# Fitting a nanobody to TsaE

Our target was the tRNA threonylcarbamoyladenosine biosynthesis protein TsaE, from unclassified Spirochaetota: MISEDMNKQSMIVHTPEQTIEIGKEFGSKLRGGEVVLLIGVLGCGKTTFAKGVGEALGIKEDILSPSFSIMNVYEGEKLELYHFDFYRLDDETEIDDLLSEYIYLPDSVTLIEWGEKVKNLIDKYIEISFVINDGERLIEIDTRCWSETLY

Our starting binder was a nanobody of 122 residues: EVQLQASGGGFVQPGGSLRLSCAASGSSISSYAVGWFRQAPGKEREFVSAILRSPGAISYYADSVKGRFTISRDNSKNTVYLQMNSLRAEDTATYYCAPYDFVRFRPEYDYWGQGTQVTVSS

The site took in the target's N-terminal stretch, a helix bearing I22, E25, F26 and K29, and residues near the C-terminus, including I141 and E148. The nanobody met it with CDR2, CDR3 and part of its framework. I'll number each chain sequentially, without an antibody scheme.

Nothing here was measured at the bench: the structures and all changes in binding were computed. Each candidate was built on, and compared with, the best design up to that point, which I'll call the working design.

## CDR3 and CDR1 at the target surface

The first candidate combined A57S in CDR2 with F105L in CDR3, and it ranked far better. Position 57 made no lasting contact as alanine or as serine. F105 had lain against the target's M6, N7, K8, Q9, I141 and T143, and leucine kept all but M6, which framework F37 picked up. Elsewhere, the binder's R45 and R53 gained backbone hydrogen bonds to target M1 and E25, respectively, while its Y100 lost a hydrogen bond to Q9.

Perhaps the smaller side chain let the nanobody settle more comfortably, though I can't credit either replacement alone. Both went into the working design.

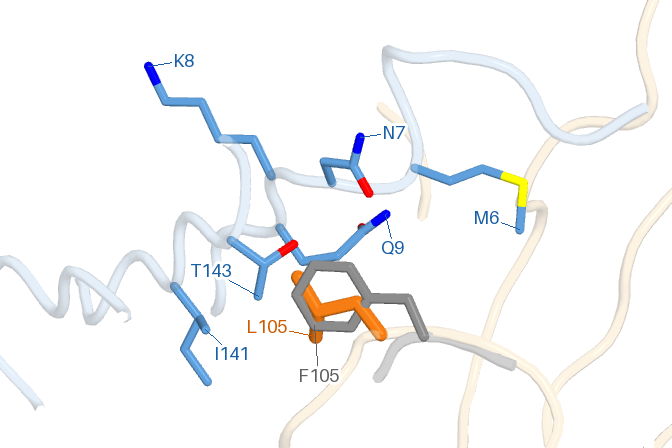
F105L is shown beside target M6, N7, K8, Q9, I141 and T143, with the old side chain gray, the new one orange and the target's residues blue. Each close-up shows one of several predicted models, with close polar atoms joined by dashes; the text counts only contacts that most of the models share.

With A33S in CDR1, computed binding stayed about level. Alanine had only grazed the target's E25, and serine formed a hydrogen bond to it. However, the binder's R53 lost its backbone hydrogen bond and its packing against that same glutamate. That looked like an even trade, and alanine stayed.

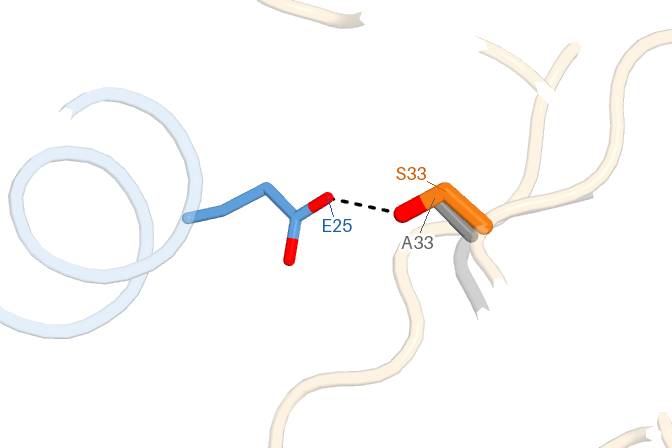
A33S is shown next to target E25.

Back in CDR3, L105R ranked far worse. Leucine had fitted against the target's N7, K8, Q9, I141 and T143, but with arginine the nanobody could not be placed reliably. I'd infer that a long, charged side chain was hard to accommodate beside nonpolar I141. Leucine was kept.

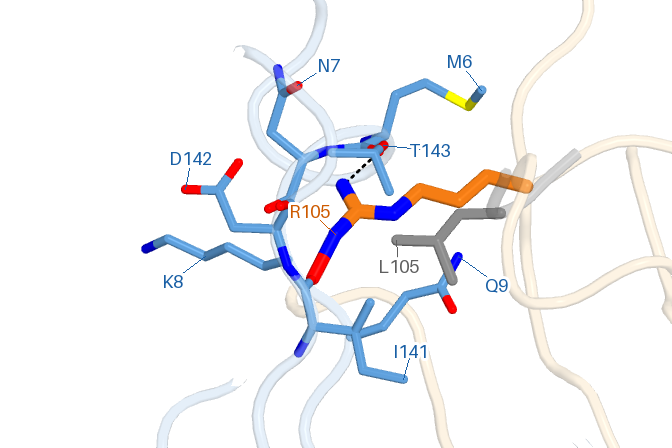
L105R appears among target residues including N7, K8, Q9, I141 and T143.

## Along the helix around E25

Next came R53K in CDR2 with V103I in CDR3, a pair predicted to bind far worse. R53 had formed a salt bridge with the target's E25 and a hydrogen bond to S28, while V103 had nestled against F26, K29 and L30. No trustworthy arrangement emerged for this candidate, and it was dropped. Lysine keeps arginine's charge but changes its hydrogen bonding, and isoleucine adds bulk to valine, so either could have been responsible.

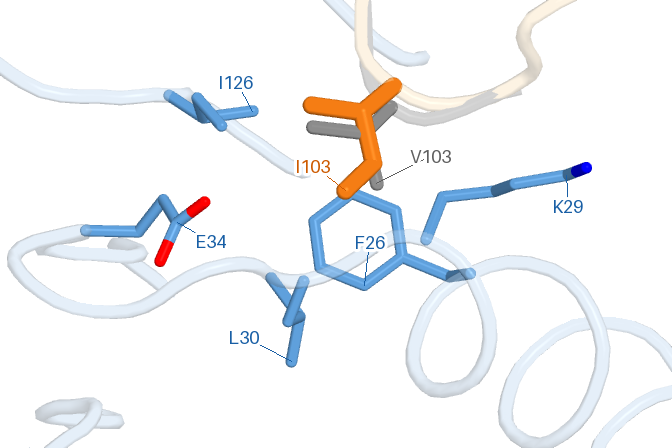
V103I is drawn with target F26, K29, L30, E34 and I126.

Computed binding went down sharply with L52Y in CDR2. Leucine had rested against the target's I22 and E25, and the tyrosine candidate had no dependable placement. One possibility is that the hydroxyl, at the tip of a rigid ring, found neither room nor a partner. The working design was unchanged.

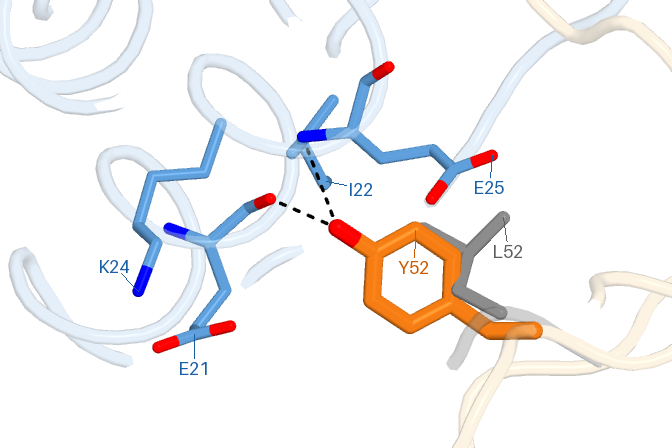
L52Y is shown near target E21, I22, K24 and E25.

L52F together with R53T ranked higher. Phenylalanine kept leucine's contacts with the target's I22 and E25. Threonine gave up arginine's salt bridge to E25 and its bond to S28, but retained the backbone hydrogen bond to E25 and also reached it through its own hydroxyl. The binder's I58 gained contact with target E21.

Notice that a salt bridge was lost and the prediction still improved. The contrast with tyrosine suggested that position 52 accepted a purely nonpolar ring, although its neighbor had changed too. Both replacements were carried forward.

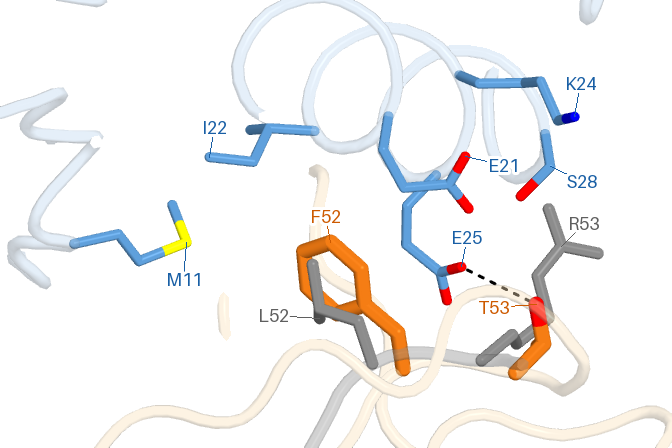
L52F and R53T are shown with target M11, E21, I22, K24, E25 and S28.

In CDR3, the pair Y100G and F102N was computed to be strongly unfavorable. Y100 had only brushed the target's Q9 and K29, and F102 had leaned on E25. Those modest contacts hardly explained why the candidate lacked a credible bound position. Removing both rings may have cost the loop its shape or its nonpolar surface. Neither replacement was kept.

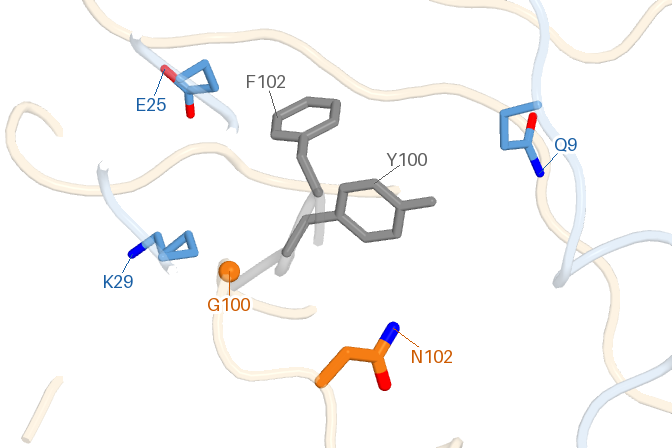
F102N and Y100G, laid onto the earlier design's pose, are shown with target Q9, E25 and K29.

T53S left the ranking essentially where it was. Serine reproduced threonine's hydrogen bonding to the target's E25, which suggested that the methyl group mattered little. Hydrogen bonds also appeared from the binder's G56 backbone to target E21 and from its R106 to target N7, without an evident benefit. The working design retained threonine.

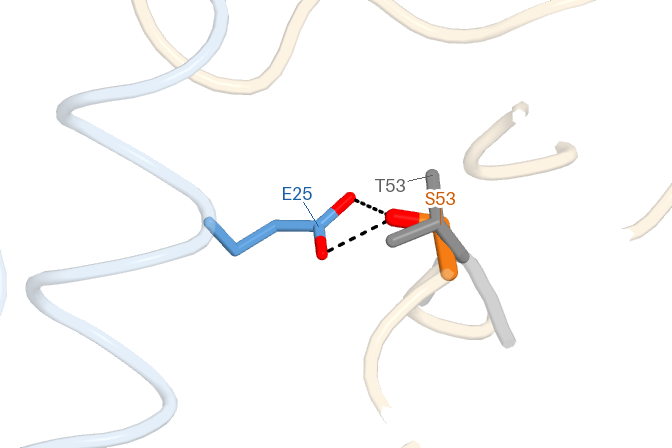
T53S is drawn beside target E25.

## The CDR3 patch and its CDR2 neighbors

A candidate carrying V103I and L105N ranked far lower and was set aside. Isoleucine still touched the target's F26 and K29 but lost L30. Asparagine left leucine's whole patch, from N7 to Q9 and across to I141 and T143, and instead lay against M6, hydrogen bonding to its backbone. Framework F47 also lost contact with Q9.

Leaving that patch was a plausible cost. But V103I had now appeared in two unfavorable pairs, so I can't put the blame on asparagine alone.

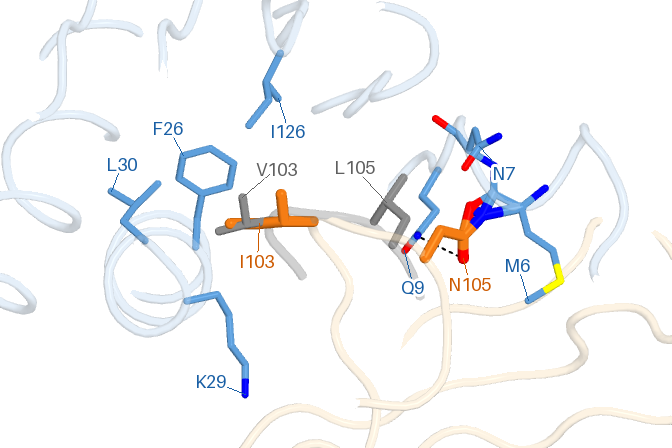
L105N and V103I appear with target residues including M6, N7, Q9, F26, K29 and L30.

When T53K was paired with F102N, computed binding went down steeply. Both original residues had engaged the target's E25, threonine by hydrogen bonding and phenylalanine by packing. The new complex was too uncertain to read contacts from. Losing either the short hydroxyl side chain or the nonpolar ring might have hurt, and the pair was discarded.

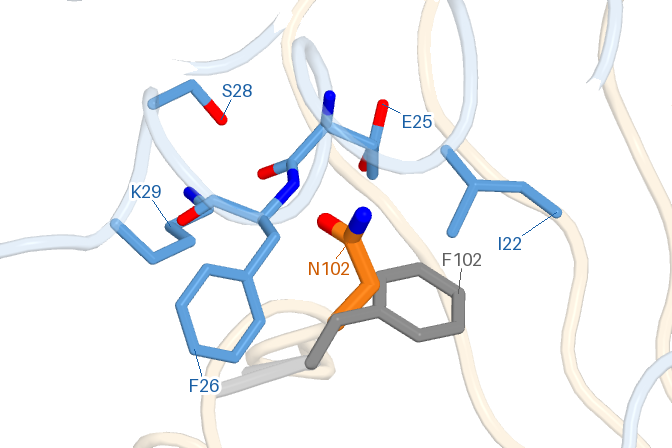
F102N, laid onto the earlier design's pose, is shown with target I22, E25, F26, S28 and K29.

F52M with R104W was predicted to bind much worse. F52 had covered the target's I22 and E25. R104, despite lying near the target's positive R31, had formed salt bridges with E34 and E148 and a hydrogen bond to the backbone of K29. Tryptophan cannot supply those salt bridges, which made it a natural suspect. Still, no reliable structure resulted, and methionine's share was unknown. Both original residues stayed.

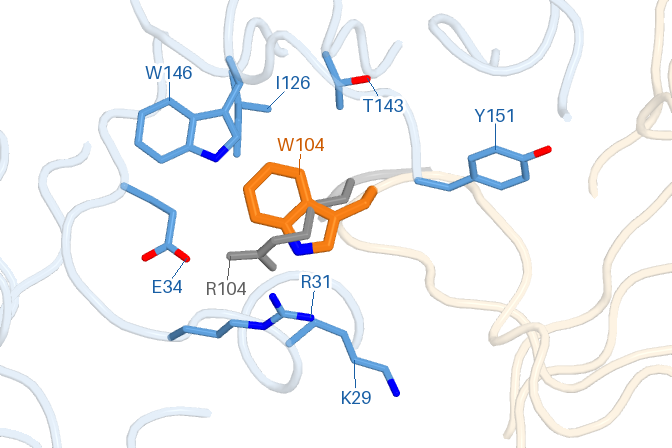
R104W is drawn among target residues including K29, R31, E34 and W146.

On its own, F102L ranked better. In the working design, phenylalanine had been touching only the target's E25. Leucine kept that contact and also reached F26 and I141, while the binder's neighboring D101 settled against target K29.

Here we can credit a single replacement. My reading is that the smaller, branched side chain fitted this hydrophobic spot more readily than a flat ring did. L102 joined the working design.

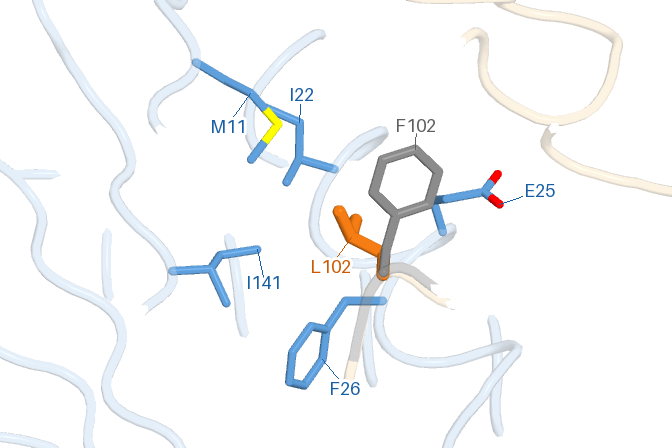
F102L is shown with target M11, I22, E25, F26 and I141.

## The surface from E25 to I141

The combination of F52S and R106G ranked lower and was not adopted. By then F52 had been lying against the target's M11, I22 and E25. Serine kept E25 and hydrogen bonded to E21, but lost the hydrophobic M11 and I22. R106 had only skimmed target I2 and M6, and glycine made no persistent contact.

Elsewhere, the binder's D101 lost its salt bridge to target R31. Reduced nonpolar contact and a looser CDR3 were both reasonable explanations.

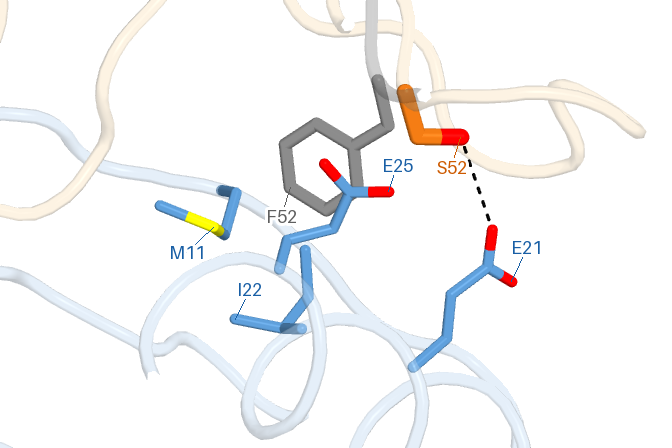
F52S appears beside target M11, E21, I22 and E25.

A33S was tried again on this newer working design, and it was computed to be unfavorable. As before, serine turned a glancing contact with the target's E25 into a hydrogen bond, and this time framework R45 gained a backbone bond to target S3. The contacts didn't explain the decline. In neither setting had the added bond improved the prediction, so alanine remained.

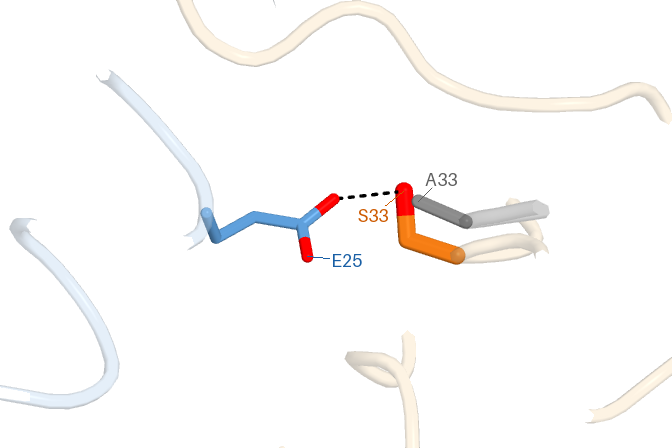
A33S is drawn with target E25.

With L102D, the nanobody was predicted to bind far worse. Leucine had sat against the target's E25, F26 and I141, whereas the aspartate candidate found no convincing placement. Most likely a negative charge was costly among hydrophobic side chains and next to a glutamate. The working design kept leucine.

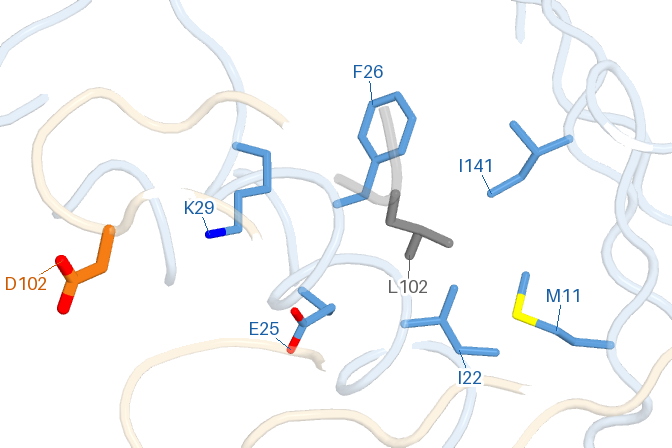
L102D, laid onto the earlier design's pose, is shown with target M11, I22, E25, F26, K29 and I141.

L105Q ranked about the same as the working design. Glutamine preserved leucine's packing against the target's Q9, I141 and T143, gave up that against N7 and K8, and hydrogen bonded to the backbones of N7 and I141. Apparently a neutral polar group could be accommodated here if it reached partners, which the shorter asparagine may have been unable to do within this patch. With no clear gain, leucine stayed.

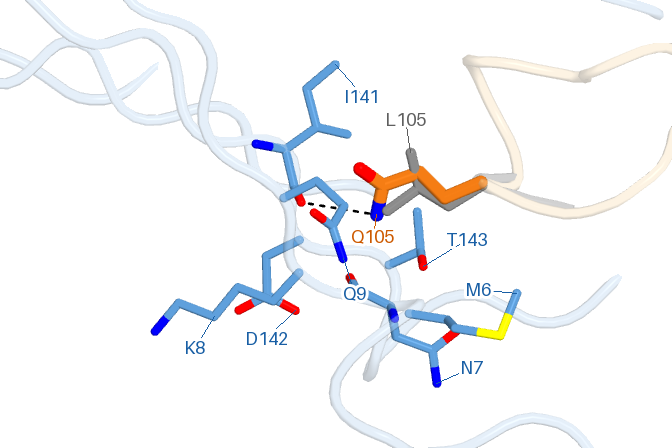
L105Q appears among target residues including N7, K8, Q9, I141 and T143.

## The whole interface

The best design overall carried L52F, R53T, A57S, F102L and F105L. It ranked far better than the start, and its interface was predicted with confidence.

Its sequence was: EVQLQASGGGFVQPGGSLRLSCAASGSSISSYAVGWFRQAPGKEREFVSAIFTSPGSISYYADSVKGRFTISRDNSKNTVYLQMNSLRAEDTATYYCAPYDLVRLRPEYDYWGQGTQVTVSS

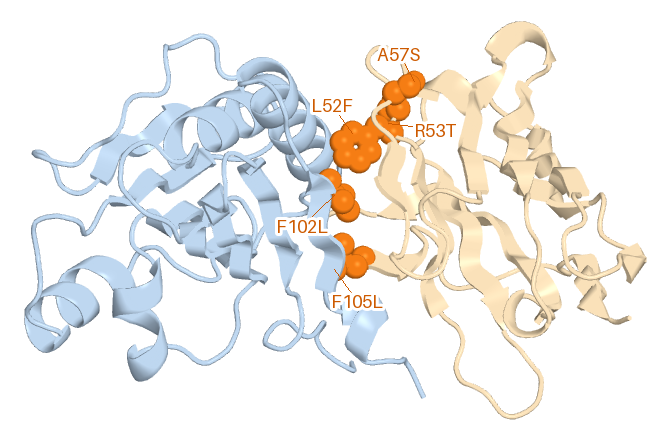
The whole final complex is shown with the target pale blue, the binder pale orange and the side chains that differ from the start as orange spheres.

So what did this target want? The predictions favored a CDR3 with moderately sized nonpolar side chains: L102 against the target's F26 and I141, V103 against F26, K29 and L30, and L105 against Q9, I141 and T143, where glutamine did about as well. Around these, the binder's D101 paired with R31, its R104 with E34 and E148, and its E108 with K29, although none of those charges was tested alone.

In CDR2, the predictions favored a nonpolar residue at 52, over the target's M11 and I22, together with threonine or serine at 53 to hydrogen bond with E25. Framework F37, F47 and Y60 covered the target's N-terminal stretch.

They argued against aspartate at 102, arginine at 105 and tyrosine at 52, and gave no support to serine at 33. Lysine at 53, asparagine at 102 or 105, isoleucine at 103 and tryptophan at 104 deserved caution, though each appeared only in pairs. Overall, the predictions favored well-fitted nonpolar side chains, while extra hydrogen bonds alone brought no gain.